# Substitutions in a nanobody designed against PNPL.19

The target, PNPL.19 from Nocardiopsis (possibly one domain of the protein): MNSTVITSFGYRHPGGIPTNADLVVDLRHRLYNPPEDPKVRAAMVAATGLEEHVRAYVLATDGADEVISEILAAMDTLRAQKGRPLRVAIGCQGGRHRSVVIAAEVASATGATVVHRDVTLPVIR

The starting nanobody: EVQLVESGGGVVQPGGSLRLSCVASRITFGIEHMAWYRQTPGNQRDWLATILSSGRAYYADSVKGRFTVSRDNAKNTVYLQMNSLRPEDTALYYCRDRQGDYWGQGTLVTVSS

Here is the predicted structure of the unmutated complex.
Amino acid sequence: MNSTVITSFGYRHPGGIPTNADLVVDLRHRLYNPPEDPKVRAAMVAATGLEEHVRAYVLATDGADEVISEILAAMDTLRAQKGRPLRVAIGCQGGRHRSVVIAAEVASATGATVVHRDVTLPVIR
Amino acid sequence: EVQLVESGGGVVQPGGSLRLSCVASRITFGIEHMAWYRQTPGNQRDWLATILSSGRAYYADSVKGRFTVSRDNAKNTVYLQMNSLRPEDTALYYCRDRQGDYWGQGTLVTVSS
Repeated sequence: MNSTVITSFGYRHPGGIPTNADLVVDLRHRLYNPPEDPKVRAAMVAATGLEEHVRAYVLATDGADEVISEILAAMDTLRAQKGRPLRVAIGCQGGRHRSVVIAAEVASATGATVVHRDVTLPVIR
Repeated sequence: EVQLVESGGGVVQPGGSLRLSCVASRITFGIEHMAWYRQTPGNQRDWLATILSSGRAYYADSVKGRFTVSRDNAKNTVYLQMNSLRPEDTALYYCRDRQGDYWGQGTLVTVSS
């Protein structure tokens, strides 16, 4: 019976930070790891964190396990303190790659529901 | 009604090692995502480590580098290898099934000289 909700979002999108979040995770300056080959980078931009190769790429980035561990620790502390399900918001710049992958992994680890707010929206430059 | 049983606790000197086991029984689908916690008297249970069904593992800062979680799906068992133990690691150690929110009874670890 876990009704905690984890929302992925993009800071570039007009919706801003999801409201009523108990925890807001800012990935804009974490896990930045663009592919060096311009063709690979363009293909990555066209894809989303819902695709396995994007998921694998983000999770293989140095620091990914540390970020996820930090989020899990914070959620566990907050859940104990509040005694209720949490609203967690995880954001990156565009809301299509890093935040999508990290939110999905955290949801798997906690049994939480994941909502990807911006993953299907057009890329914002 | 998943049943989780921890074992492997005991008394060890600082710097020593212990390996805890958590055996799950009465399971229809096998173990999924499992976690280790510990508790000292008068305090809430502290999260230590989680291992997903994929085998990926995540750790609290206080134990990272010293503790390793692993799993043996054929035996429905999760392990916590604890190295470089310190007196502050003295606690009752629990495993937890994160999906069904089941807990074991705990196994006591005492680190003292």

The site is largely helical. One stretch of the target presents D65, I68, S69, L72, A73 and D76, with L59 nearby; another presents E105, S108 and A109, then runs through T110 to a loop at G111. The nanobody meets this mixture of acidic and nonpolar surface with all three CDRs and with framework residues Y37 and W47. Numbering is sequential along each chain and follows no antibody scheme.

Nothing here is measured: all structures and effects on binding are computed. Each candidate is made from, and compared with, the best design so far, called the parent. Substitutions always belong to the binder.

## H33F/R98E/Q99S

In CDR1, H33 rests against target S108 and hydrogen-bonds to its backbone. In CDR3, R98 bonds to the backbone of target A109, and Q99 grazes G111. The predicted annotation for H33F/R98E/Q99S is strongly affinity-reducing. The candidate has no reliable pose. Phenylalanine and glutamate cannot donate the original hydrogen bonds, a plausible cost, though no single substitution can be blamed.

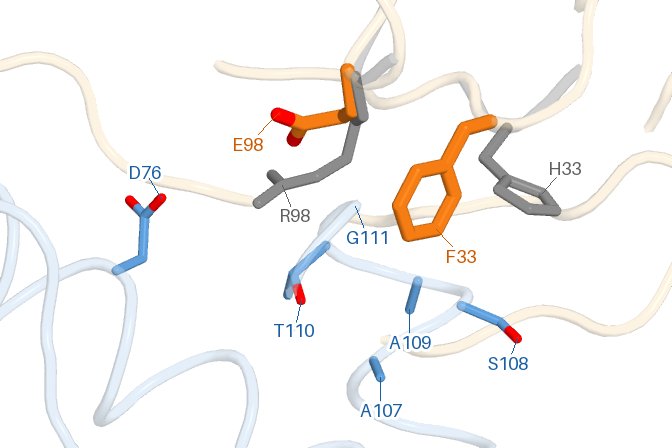
H33F and R98E, laid onto the parent's pose near target S108, A109 and G111, with old side chains gray, new ones orange and target residues blue. Here and below, any dashes link polar atoms that lie close in one sampled model; the text counts only contacts that most of the models share.

## Y58H

Y58, in CDR2, lies against target D65, I68, S69, L72 and E105, and hydrogen-bonds to E105. Carrying Y58H, the binder is predicted to be greatly impaired in binding relative to the parent. Its placement becomes uncertain. The smaller, more polar ring probably neither covers I68 and L72 as well nor reaches E105.

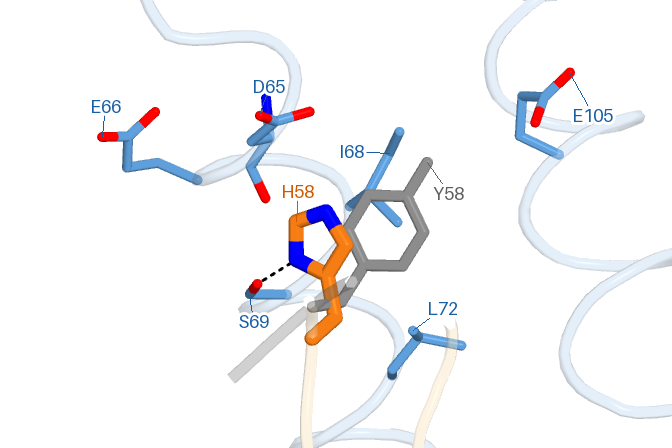
Y58H among target D65, I68, S69, L72 and E105.

## R56K

R56, also in CDR2, touches target L59 and forms salt bridges with D65 and E105. R56K probably leaves the binder holding the target much less tightly, according to the model. No dependable pose emerges. Lysine keeps the charge, so the loss suggests that arginine's reach and broad guanidinium group matter for engaging both carboxylates.

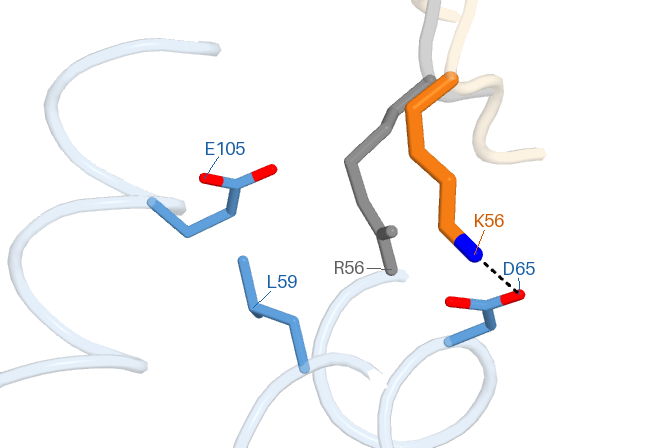
R56K beside target L59, D65 and E105.

## Y58I

Here isoleucine replaces the tyrosine that spans target I68 and L72 and bonds to E105. Y58I sharply weakens predicted binding, and the complex is left poorly defined. Hydrophobicity alone seems insufficient: a short, branched side chain offers neither a flat face nor a hydroxyl.

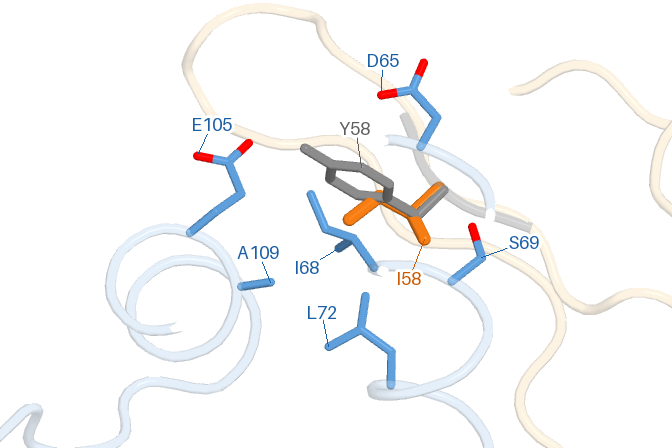
Y58I, laid onto the parent's pose near target I68, L72 and E105.

## T50Y/R56Y/Y59Q

In CDR2, T50 brushes target A109, R56 pairs with D65 and E105, and the backbone of Y59 bonds to S69. The computed annotation for T50Y/R56Y/Y59Q is strongly affinity-reducing. The model cannot place this binder with confidence. Lost salt bridges and added bulk at position 50 are both plausible causes.

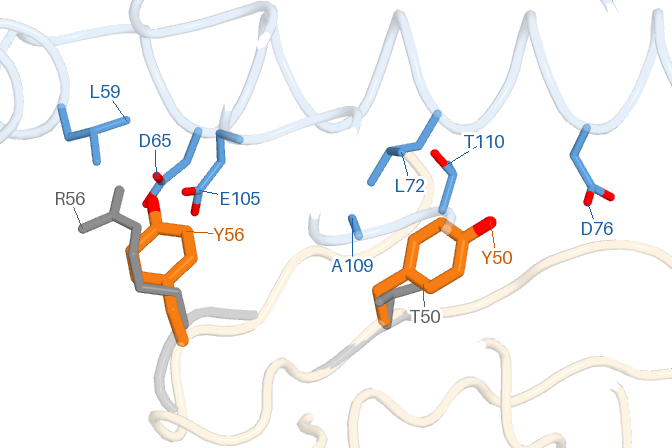
R56Y and T50Y, laid onto the parent's pose near target D65, E105 and A109.

## R98Y

R98 hydrogen-bonds to the backbone of target A109. With R98Y, the binder is predicted to be impaired in binding, though less severely than the preceding candidates. The pose is again uncertain. Carbonyls at a helix end welcome a flexible, positively charged donor, and a rigid phenol is probably a poor stand-in.

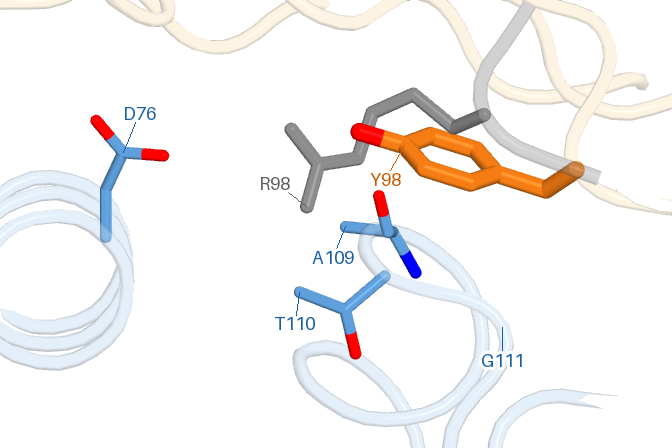
R98Y near target A109, T110 and G111.

## T50F

The light contact of T50 with target A109 is now altered alone. T50F is expected to leave the binder attached much less tightly. No trustworthy pose is found. A residue that hardly touches the target may still have little room around it, and the phenyl ring likely crowds the interface.

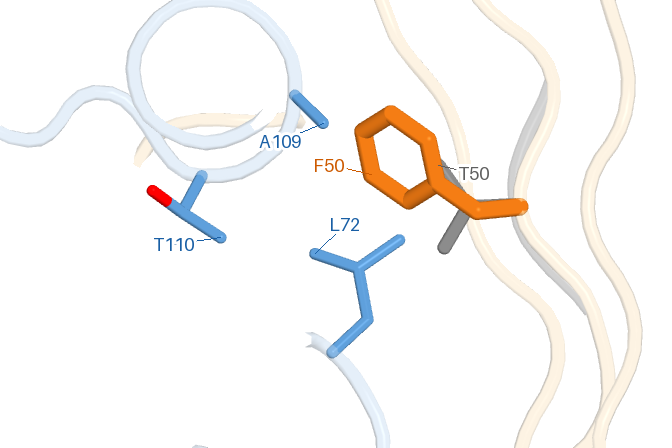
T50F near target L72, A109 and T110.

## G30S/H33P/Q99N

G30, in CDR1, has no steady contact with the target; H33 touches and bonds to target S108, and Q99 skims G111. G30S/H33P/Q99N greatly strengthens predicted binding, and the candidate becomes the parent. P33 gives up the hydrogen bond and sits against target A109, while S30 and N99 make no lasting contact. A compact residue at 33 may fit the helix better, but the gain belongs to the set as a whole.

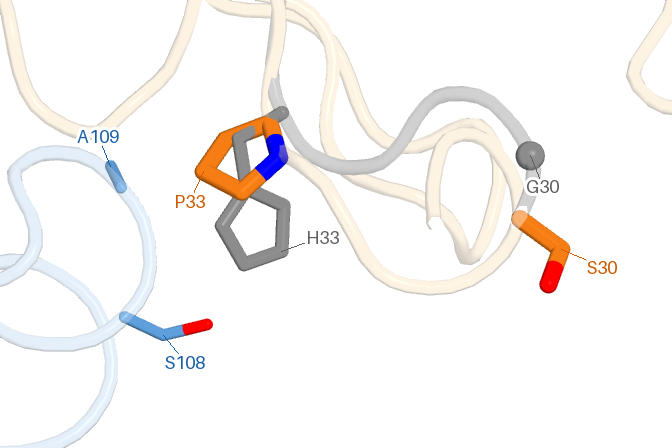
H33P and G30S, with target S108 and A109.

## P33A

The newly introduced P33 contacts target A109. The predicted annotation for P33A is affinity-enhancing, and the substitution is carried forward. A33 keeps that contact, and binder L52 gains one with target S108. The smaller side chain may let the neighboring CDR2 settle closer to the helix.

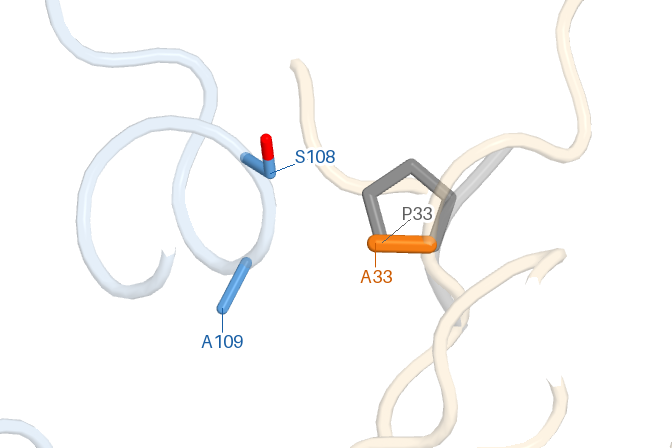
P33A beside target S108 and A109.

## L52N/R56W/Y58W

In this parent, CDR2 residue L52 lies along target E105, S108 and A109, R56 touches L59, and Y58 retains its broad contact and bond to E105. Carrying L52N/R56W/Y58W, the binder is predicted to be greatly impaired. It has no well-defined pose. The set removes a nonpolar contact, a positive charge and a hydroxyl while adding two large rings, and these effects cannot be separated.

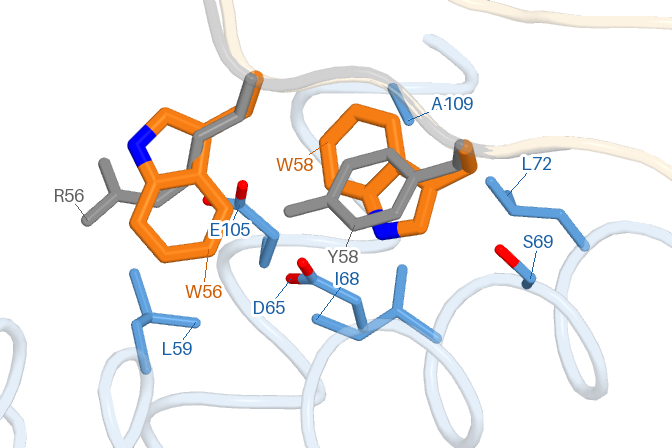
Y58W and R56W, laid onto the parent's pose near target L59, D65, L72 and E105.

## S54T

S54, in CDR2, makes no steady contact with the target. S54T probably leaves modelled binding about as tight as before, and the parent is retained. T54 just reaches target R55, apparently too peripheral a contact to matter.

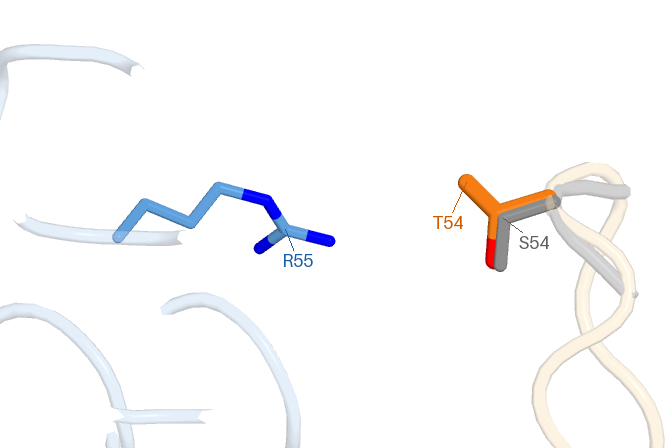
S54T near target R55.

## Y59I

Y59 hydrogen-bonds to target S69 through its own backbone. Y59I weakens predicted binding. I59 keeps the bond, so the contacts do not explain the loss. The aromatic side chain may help hold this strand of the nanobody in shape.

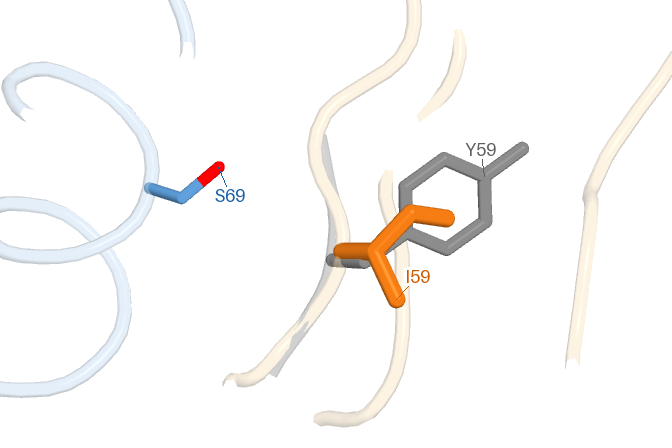
Y59I beside target S69.

## T50R/Y58F/R98Q

T50 now rests against target A109, Y58 bonds to E105, and R98 touches G111 while bonding to the backbone of S108. The computed annotation for T50R/Y58F/R98Q is strongly affinity-reducing. The binder's position is unresolved. Y58F removes just the hydroxyl, but its cost cannot be distinguished from that of enlarging residue 50 or neutralizing residue 98.

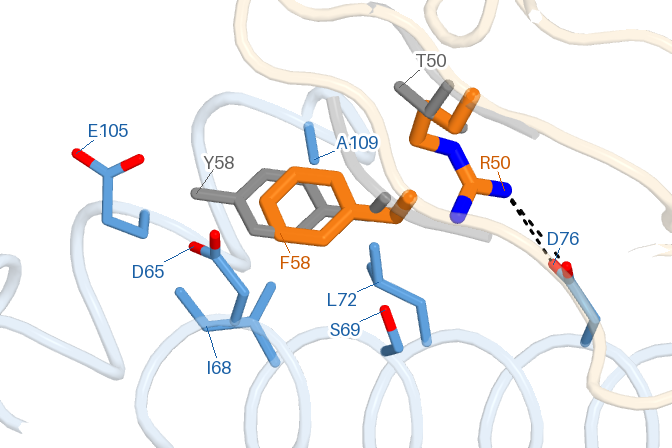
Y58F and T50R near target L72, E105 and A109.

## L52F

L52 covers target E105, S108 and A109. With L52F, predicted binding is greatly impaired relative to the parent. F52 touches the same residues, but the pose shifts. Binder T50 gains a bond to the backbone of target A109, and R98 gains contact with S108. Meanwhile, binder A33 leaves A109, and W47 loses both its contact with A73 and its backbone bond to D76. The ring seems to act as a wedge, costing more elsewhere than the new contacts repay.

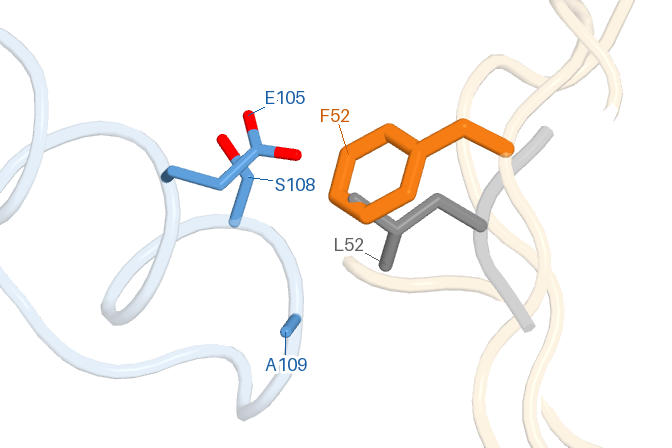
L52F against target E105, S108 and A109.

## A33M

A33 places its methyl group against target A109. A33M is expected to leave the binder holding on far less tightly. No convincing pose remains. Methionine is probably too long for a spot where alanine already improves on proline.

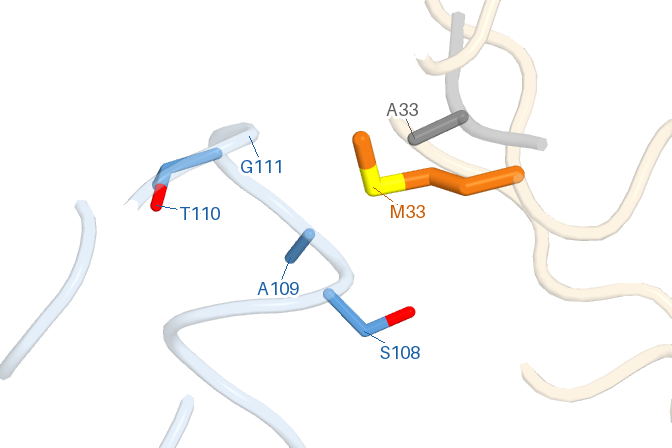
A33M near target S108, A109 and T110.

## N99Q

N99 has no persistent contact with the target, and this substitution restores the starting residue. N99Q strengthens predicted binding and enters the parent. Q99 now hydrogen-bonds to the backbone of target S108, and binder R98 gains contact with A109. The extra methylene likely brings the amide within reach. The result also suggests that the earlier triple substitution owed its gain to something other than Q99N.

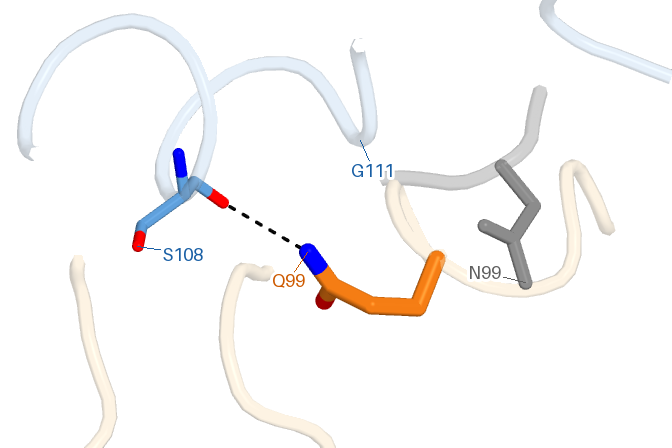
N99Q near target S108 and G111.

## Y59W

Tryptophan replaces Y59, whose backbone bonds to target S69. The predicted annotation for Y59W is roughly affinity-neutral, so the parent stands. The bond persists, as it does with isoleucine. That tryptophan is tolerated while isoleucine is not fits a supporting role for an aromatic ring.

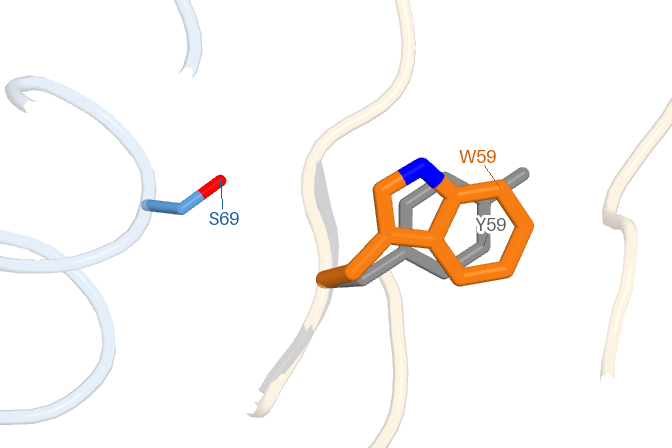
Y59W beside target S69.

## Y58I in the current parent

Y58 still lies across target I68 and L72 and bonds to E105. Carrying Y58I, this binder is predicted to be greatly impaired, with no reliable placement. The improvement made elsewhere apparently does not relieve the dependence on tyrosine.

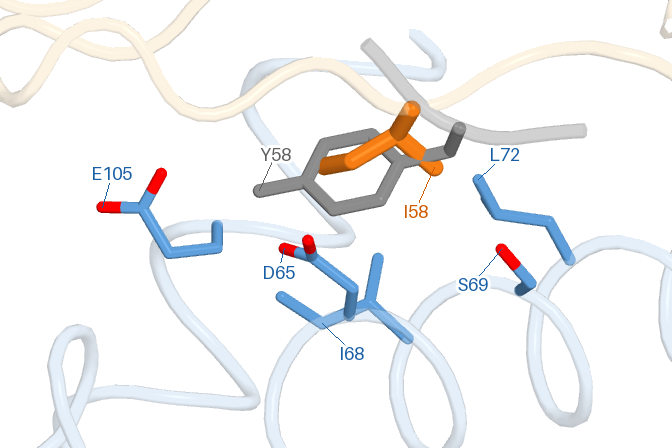
Y58I among target D65, I68, S69, L72 and E105.

## A33L/Q99T/D101F

A33 contacts target A109, Q99 bonds to the backbone of S108, and D101, in CDR3, has no steady target contact. A33L/Q99T/D101F probably leaves the binder much less tightly bound, by the model's estimate. The pose is indeterminate. Crowding at 33 and a shortened donor at 99 would agree with the single substitutions, although D101F may also contribute.

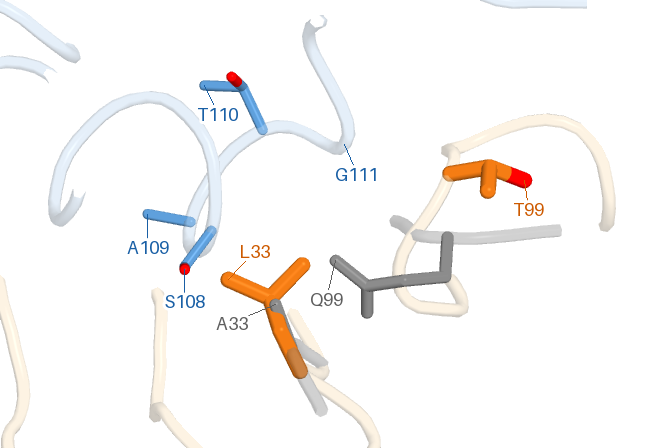
A33L and Q99T, laid onto the parent's pose near target S108, A109 and G111.

## The resulting design

The best design is the N99Q candidate: EVQLVESGGGVVQPGGSLRLSCVASRITFSIEAMAWYRQTPGNQRDWLATILSSGRAYYADSVKGRFTVSRDNAKNTVYLQMNSLRPEDTALYYCRDRQGDYWGQGTLVTVSS

It differs from the start only by G30S/H33A, yet its predicted binding is far better and its interface is confidently modelled. G30S is never tested alone, so its contribution is unknown.

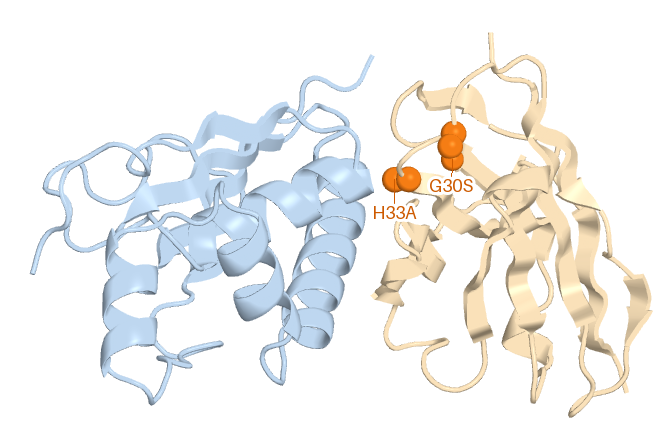
The whole final complex, with the target pale blue, the binder pale orange and side chains that differ from the start as orange spheres.

## What the target asks of a binder

The predictions favor a CDR2 that keeps R56 and Y58. Arginine bridges target D65 and E105, while tyrosine covers I68 and L72 and bonds to E105; no candidate replacing either holds up. Binder position 59, whose backbone bonds to target S69, does best with an aromatic residue. The framework adds Y37 against target D76, W47 against L72, A73 and D76, and a salt bridge from K64 to E66, although none of these is varied.

Around target S108 and A109, the predictions favor modest side chains: alanine at binder position 33, threonine at 50 and leucine at 52. At the end of that helix they favor long hydrogen-bond donors, with R98 reaching the backbone of target T110 and Q99 that of S108. The changes to avoid are added bulk at 33, 50 or 52, shorter side chains at 56 or 99, and loss of Y58 or R98.